# Nanobody substitutions at the surface of a Nitrospirota helix-turn-helix protein

The target is a helix-turn-helix domain-containing protein from Nitrospirota, possibly a single domain of it. The binder is a 117-residue nanobody.

Target sequence: MSTLPLSLRQKDGVVERHQLEGNDPSDRYFSRAILVSRVAQGYLAKLTYEALAVEGQTYPTIAATVSSAVDKLRELGFRRMRTRPNFKGRRYLAEKETWIEYLDP

Starting nanobody sequence: QLQLVESGGGLVQAGGSMRLSCAASGSSSLYIDGWHRQAPGKQRELVAAIKLGSTYYDDSVKGRFTISRDNTKNTVYLQMNSLKVEDTAVYYCARAVFRRRGASTYWGQGTQVTVSS

Folding the sequences together gives this model.
């Protein structure tokens, strides 16, 4: 068993990749991937922007898990964020999925 | 030219405490300071980050580590309590600076923290 809590390990590997777009704290556009993994208590979302490697809280749904990771970036000054899934497993979903837009504070 | 200098690392027994410091030589108008660590054979990971009014902590250190800033000294601290052998790593401070032309991350040299049982 790993010495890390199960909520911090990617037990089943990445199950979805989501595109994240928005503006960084200097209002510059950015685009990054959110990696969603299945874990014992649900899902875990991870994302990186420069040195910021942020994890969301674990939730039973992917949407809540992704939202929680986005919330941490919002607290750190990122704005006008939106996400959409662009891979389920190895399958590319093309750019036709609906965006989820996250309100600024 | 921004430079970051870490200090405060060393050897400590499990259950003990240690404070790391990172002094920045230079000013930045919009930035996020963070502490990262890299254990042997592992990828470097973000441990804690601080922006005015907000903090981030990796789940493995929540409740044990505290990041803070002294604005008058342009210095960021990592207070590490209840240390475990698993916290053994080289710790790096970093500053992500956000400019209109892009973001840049500046790294310190790293300081070794060794937790013995």

Numbering is sequential along each chain and follows no antibody scheme. The site on the target comprises a strand and loop from D24 to R28, two strands with their connecting loop from Y49 to E55, and a helix bearing K72, E75 and L76 that leads into G77 and F78.

All structures and outcomes here are computed, and none is a laboratory measurement. Each design is made from, and compared with, the best one so far, called the parent.

## CDR1 and CDR2 at the target's loop and helix

The first design makes I32Y in CDR1, where the isoleucine rests against target L52. The prediction places it far below the parent. No reliable bound arrangement emerges, so the tyrosine's contacts are unknown, but its ring may be too large for the space.

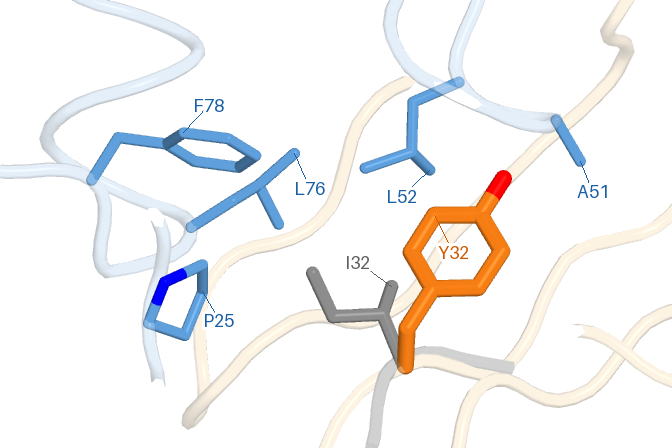
I32Y overlaid on the parent's pose near target P25, L52, L76 and F78, with the old side chain gray, the new one orange and target residues blue. Here and below, any dashes link polar atoms that lie close in one sampled model; a bond that most other predictions lack is treated as absent in the text.

S54Y replaces a CDR2 serine that hydrogen-bonds to the backbone of target E75. The predicted consequence for complex formation is a large loss. The nanobody cannot be placed with confidence, possibly because an aromatic ring does not fit so close to the helix.

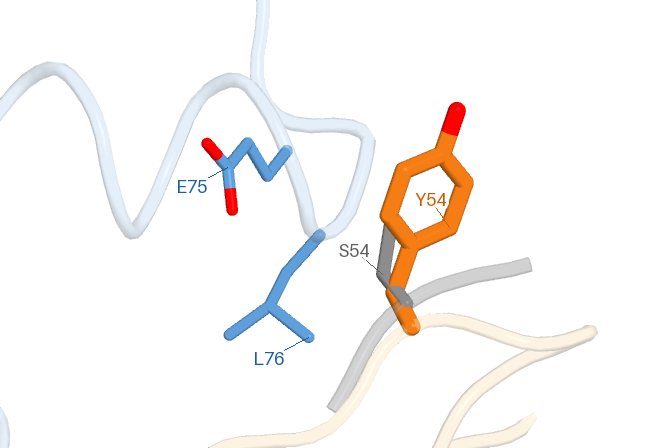
S54Y beside target E75 and L76.

## CDR3 and CDR2 along the target's strands

A103P and T105H come together in CDR3. Binder A103 lies against target E50, while binder T105 hydrogen-bonds to that glutamate and touches target A51. As far as predicted binding goes, the pair is strongly detrimental. The complex is too uncertain to show whether the rigid proline or the larger histidine is responsible.

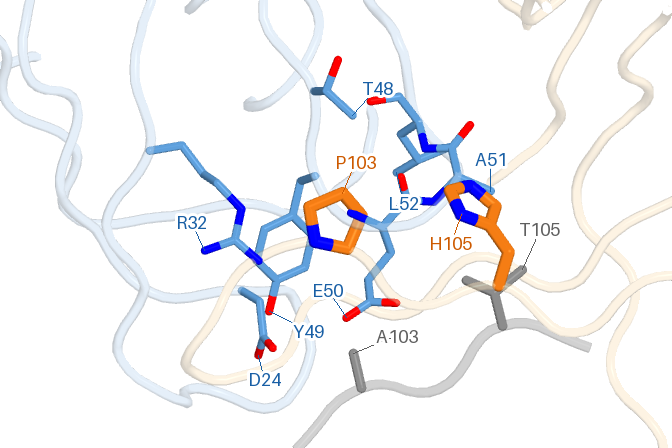
A103P and T105H overlaid on the parent's pose near target Y49, E50 and A51.

The next design combines S54K, at the serine bonded to the backbone of target E75, with G102E, at a CDR3 glycine that grazes target R28. According to the structural model, binding decreases sharply, and no dependable pose remains. Lysine may crowd the helix, or CDR3 may need the flexibility of glycine.

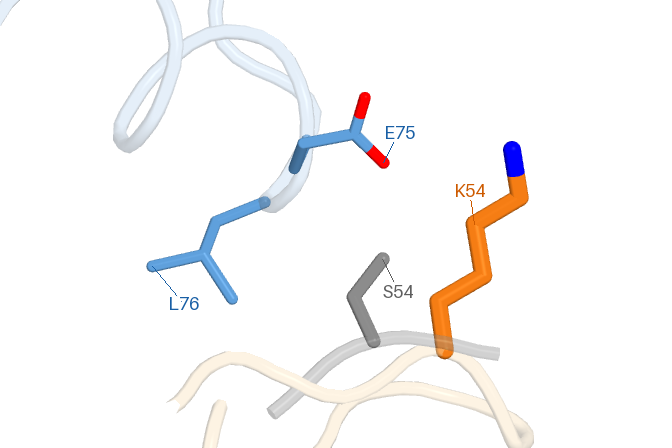
S54K beside target E75 and L76.

Y56Q removes a CDR2 ring that lies on target V54 and K72, and R101E reverses the charge of a CDR3 residue that only brushes target R28. This design ranks far below the parent in the prediction, and its placement is unresolved. Losing the ring's broad packing surface is a plausible cause, although the charge reversal may contribute.

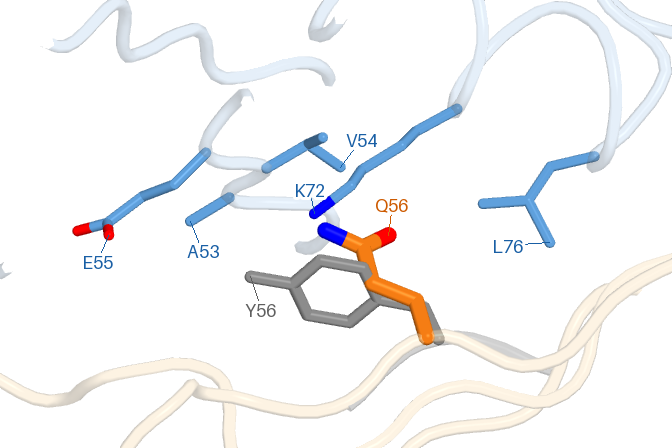
Y56Q overlaid on the parent's pose near target V54, E55 and K72.

L52G removes a binder CDR2 side chain with no consistent target contact, and A103P again replaces the alanine against target E50. The expected effect on complex formation is a gain, and this design becomes the parent.

Binder G52 makes no steady contact either, but P103 reaches target Y49 as well as E50. Binder Y56 gains a hydrogen bond to the backbone of target E55, while binder T105 loses its bond to target E50. Proline may add packing and steady CDR3, and glycine may relax the CDR2 turn, but their shares cannot be separated. Since proline is acceptable here, T105H becomes the likelier cause of the loss seen when it accompanies A103P.

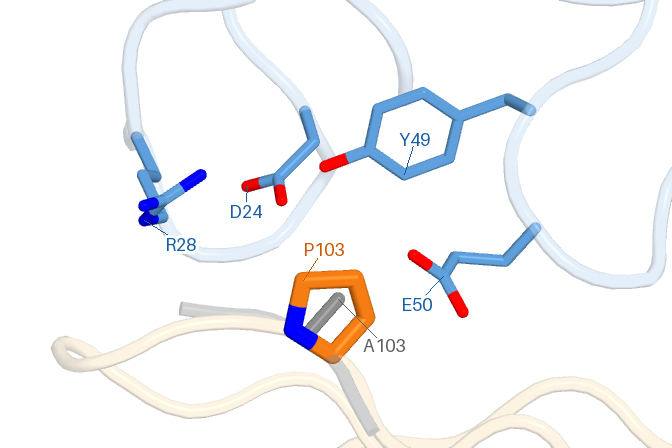
A103P with target D24, R28, Y49 and E50.

## The flanks of the site: target P25, S26 and the helix

L30F and K51F introduce two aromatic rings. In the parent, CDR1 residue L30 sits on target P25 and S26, and CDR2 residue K51 leans on target L76. For modelled binding, the combination is highly detrimental. No credible complex is obtained. Either ring could be too broad for its position, even though phenylalanine often suits proline and leucine neighbours.

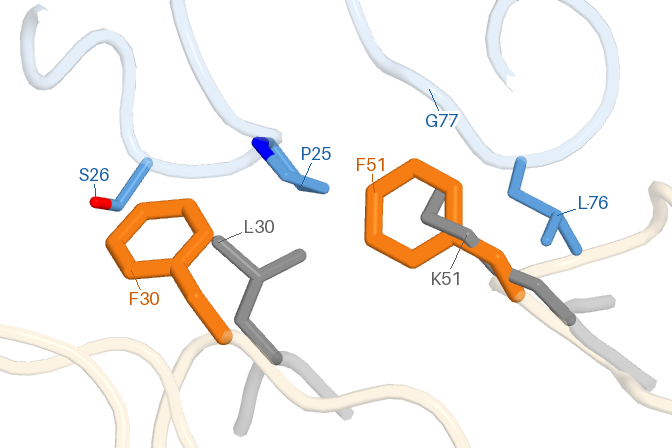
L30F and K51F with target P25, S26, L76 and G77.

Y56F is paired with R101E. Binder Y56 contacts target V54 and K72 and hydrogen-bonds to the E55 backbone, while binder R101 skims target R28. The model predicts a large decrease in binding. F56 keeps the contact with target K72 but loses both V54 and the hydrogen bond, whereas E101 stays as peripheral as the arginine. This suggests that the tyrosine hydroxyl helps anchor the ring against the strand.

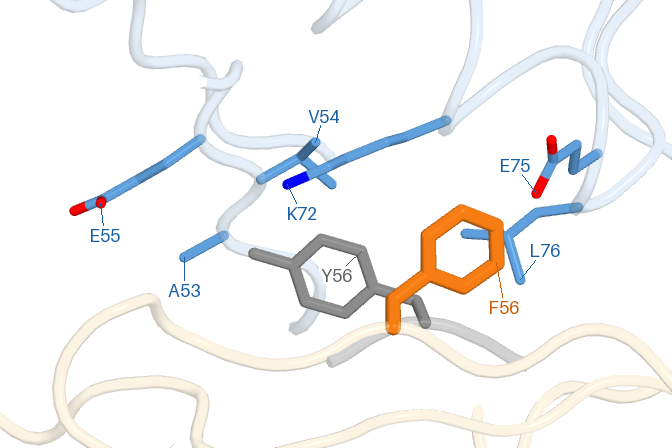
Y56F with target V54, E55, K72 and L76.

Another design joins L30H, at the leucine on target P25 and S26, with R101E, at the fringe of target R28. The prediction puts it about level with the parent, which is retained. Binder H30 touches target S26 but gives up P25, and binder K51 picks up target G77, perhaps in compensation. Unless the two substitutions offset each other, R101E is tolerated, which points to binder position 56 as the cause of the losses in the Y56Q and Y56F designs.

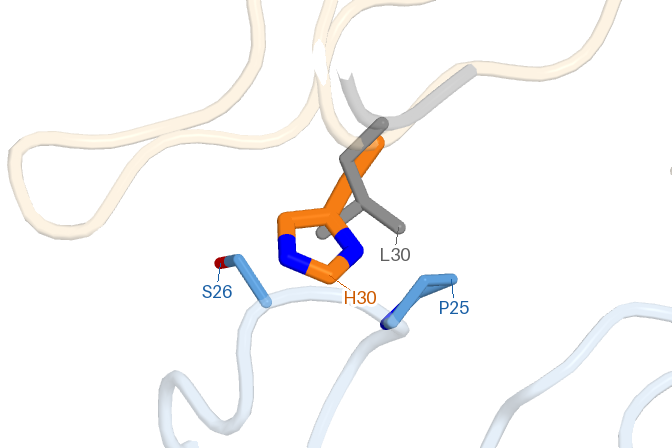
L30H beside target P25 and S26.

S54G removes the side chain of the serine that hydrogen-bonds to the backbone of target E75. The computed result for complex formation is a gain, and S54G is carried forward with L52G and A103P. The glycine only grazes target E75 and L76, while binder K51 gains contact with target G77. Taken with the tyrosine and lysine designs, this suggests that small size or backbone freedom is worth more here than the hydrogen bond.

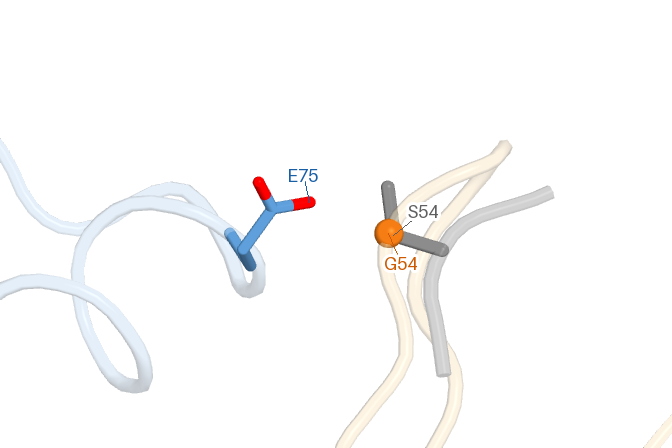
S54G beside target E75.

## CDR3 and the hydrophobic centre

R99S shortens a CDR3 arginine that makes only glancing contact with target S26 and R28. In terms of predicted binding, it is roughly neutral, and the parent stays. S99 forms a backbone hydrogen bond to target S26. Such a bond needs no particular side chain, and the arginine's long arm appears to contribute little.

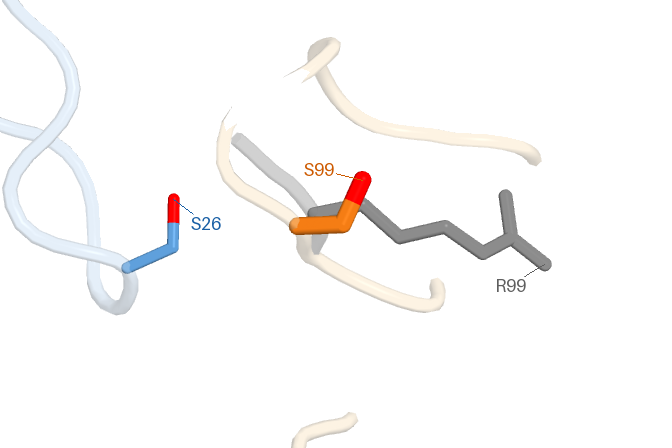
R99S beside target S26.

F98L alters the CDR3 phenylalanine nestled among target D24, P25, Y49 and F78. According to the model, binding falls steeply, leaving no trustworthy pose. Leucine is still hydrophobic, so this pocket probably needs the size or flat aromatic face of the ring.

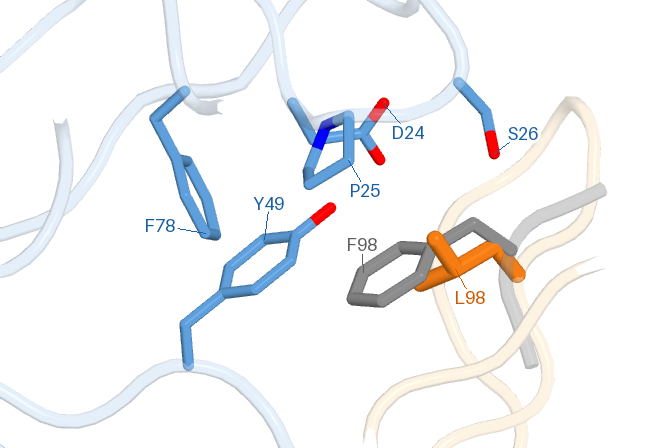
F98L with target D24, P25, Y49 and F78.

I32Y now appears with R100D. In this parent, binder I32 touches target L52 and L76, and binder R100 makes a backbone hydrogen bond to target R28. The computed ranking places the pair far below the parent, with no well-defined complex. I32Y alone gives a similar result in the starting design and may be explanation enough, so the effect of R100D remains unknown.

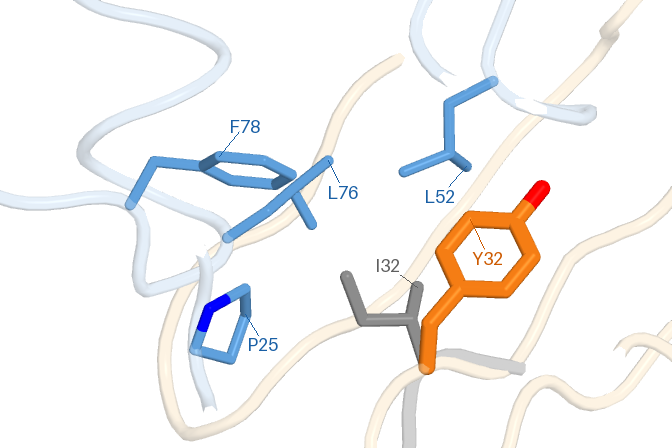
I32Y overlaid on the parent's pose near target P25, L52, L76 and F78.

R101Y changes the arginine that brushes target R28, and T105D changes the threonine resting on target A51. The predicted consequence is a large loss in complex formation. There is no reliable structure to inspect, but aspartate would bring a negative charge near target E50, and repulsion is a reasonable guess. A cost from the tyrosine cannot be excluded.

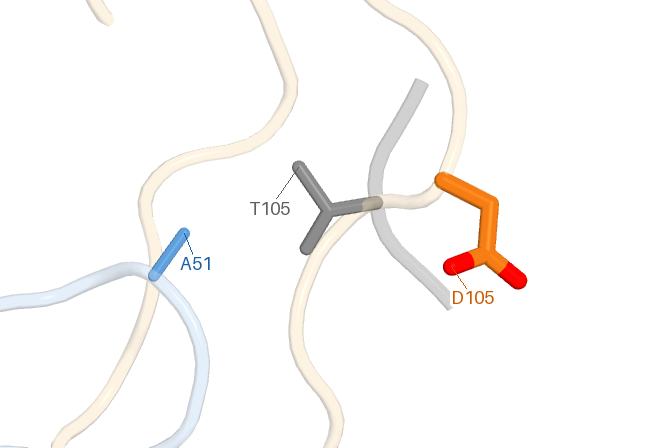
T105D overlaid on the parent's pose beside target A51.

L30I reshapes the side chain on target P25 and S26, and A96L enlarges a CDR3 alanine that has no persistent target contact. As far as modelled binding goes, the pair is beneficial, and both substitutions enter the parent.

Binder I30 keeps the leucine's partners, while L96 now reaches target Y49, E50 and L52. Elsewhere, binder I32 loses target L76, binder K51 loses target G77, and binder D59 loses a salt bridge to target K72. Filling unused space with L96 probably outweighs these losses, although I30 may also help.

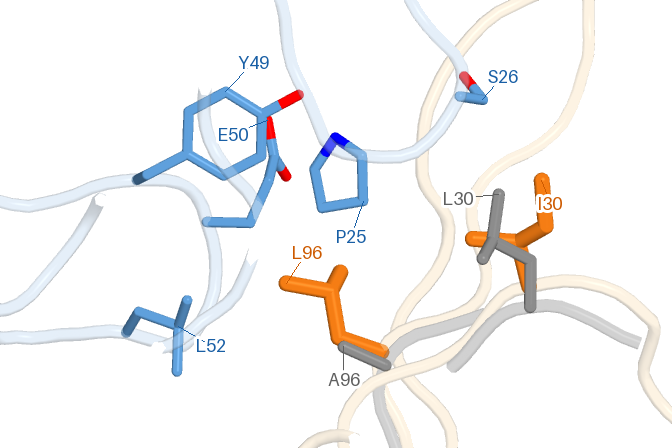
L30I and A96L with target P25, S26, Y49, E50 and L52.

I32V trims the isoleucine against target L52, while I50F enlarges a CDR2 residue in light contact with target L76. The model predicts much weaker binding, so the parent is kept. No convincing pose is found. Valine may leave a gap, phenylalanine may crowd its neighbours, or both may happen.

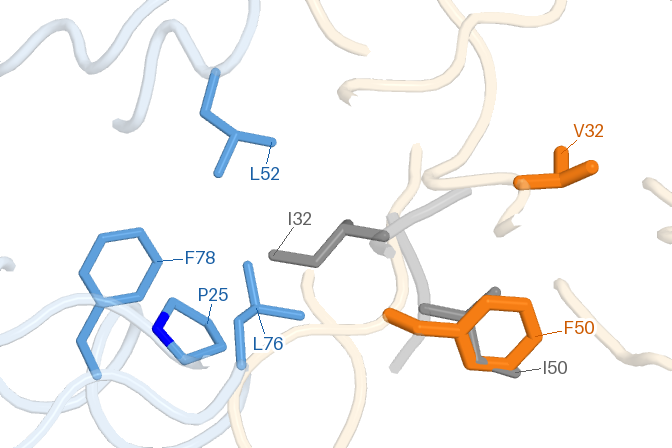
I32V and I50F overlaid on the parent's pose near target P25, L52, L76 and F78.

## The whole interface

The best design of the series carries L30I, L52G, S54G, A96L and A103P. It ranks far above the start in predicted binding, and its interface is modelled with confidence.

Its sequence: QLQLVESGGGLVQAGGSMRLSCAASGSSSIYIDGWHRQAPGKQRELVAAIKGGGTYYDDSVKGRFTISRDNTKNTVYLQMNSLKVEDTAVYYCARLVFRRRGPSTYWGQGTQVTVSS

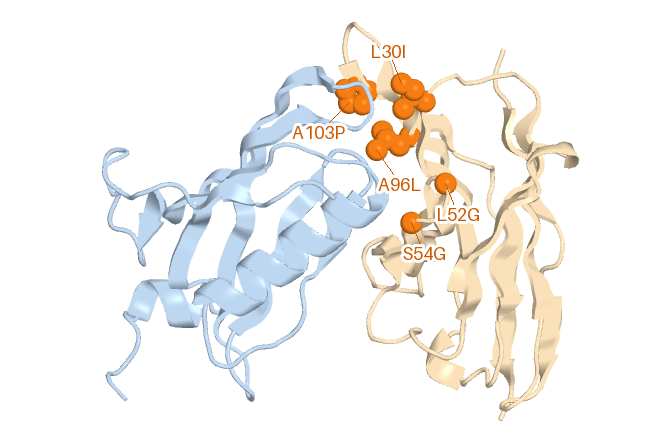
The final complex, with the target pale blue, the binder pale orange and the side chains that differ from the start shown as orange spheres.

The predictions favor a closely fitted, largely hydrophobic interface. Binder F98 supplies an aromatic ring among target D24, P25, Y49 and F78, and binder I32 supplies a medium-sized aliphatic side chain against target L52. Binder Y56 appears to need both its ring, on target V54 and K72, and its hydroxyl, near the E55 backbone. Glycine is favored at binder position 54, beside the helix. Binder L96 and P103 cover target Y49 and E50, though each is supported only as part of a pair, with I30 and G52 respectively.

Binder position 99 seems tolerant, and position 101 appears to accept glutamate. The predictions argue against bulky rings at binder positions 32 and 54 and against shrinking F98. On the less direct evidence of paired substitutions, they also discourage replacing binder Y56, putting histidine or aspartate in place of T105, and adding phenylalanine at positions 30, 50 or 51.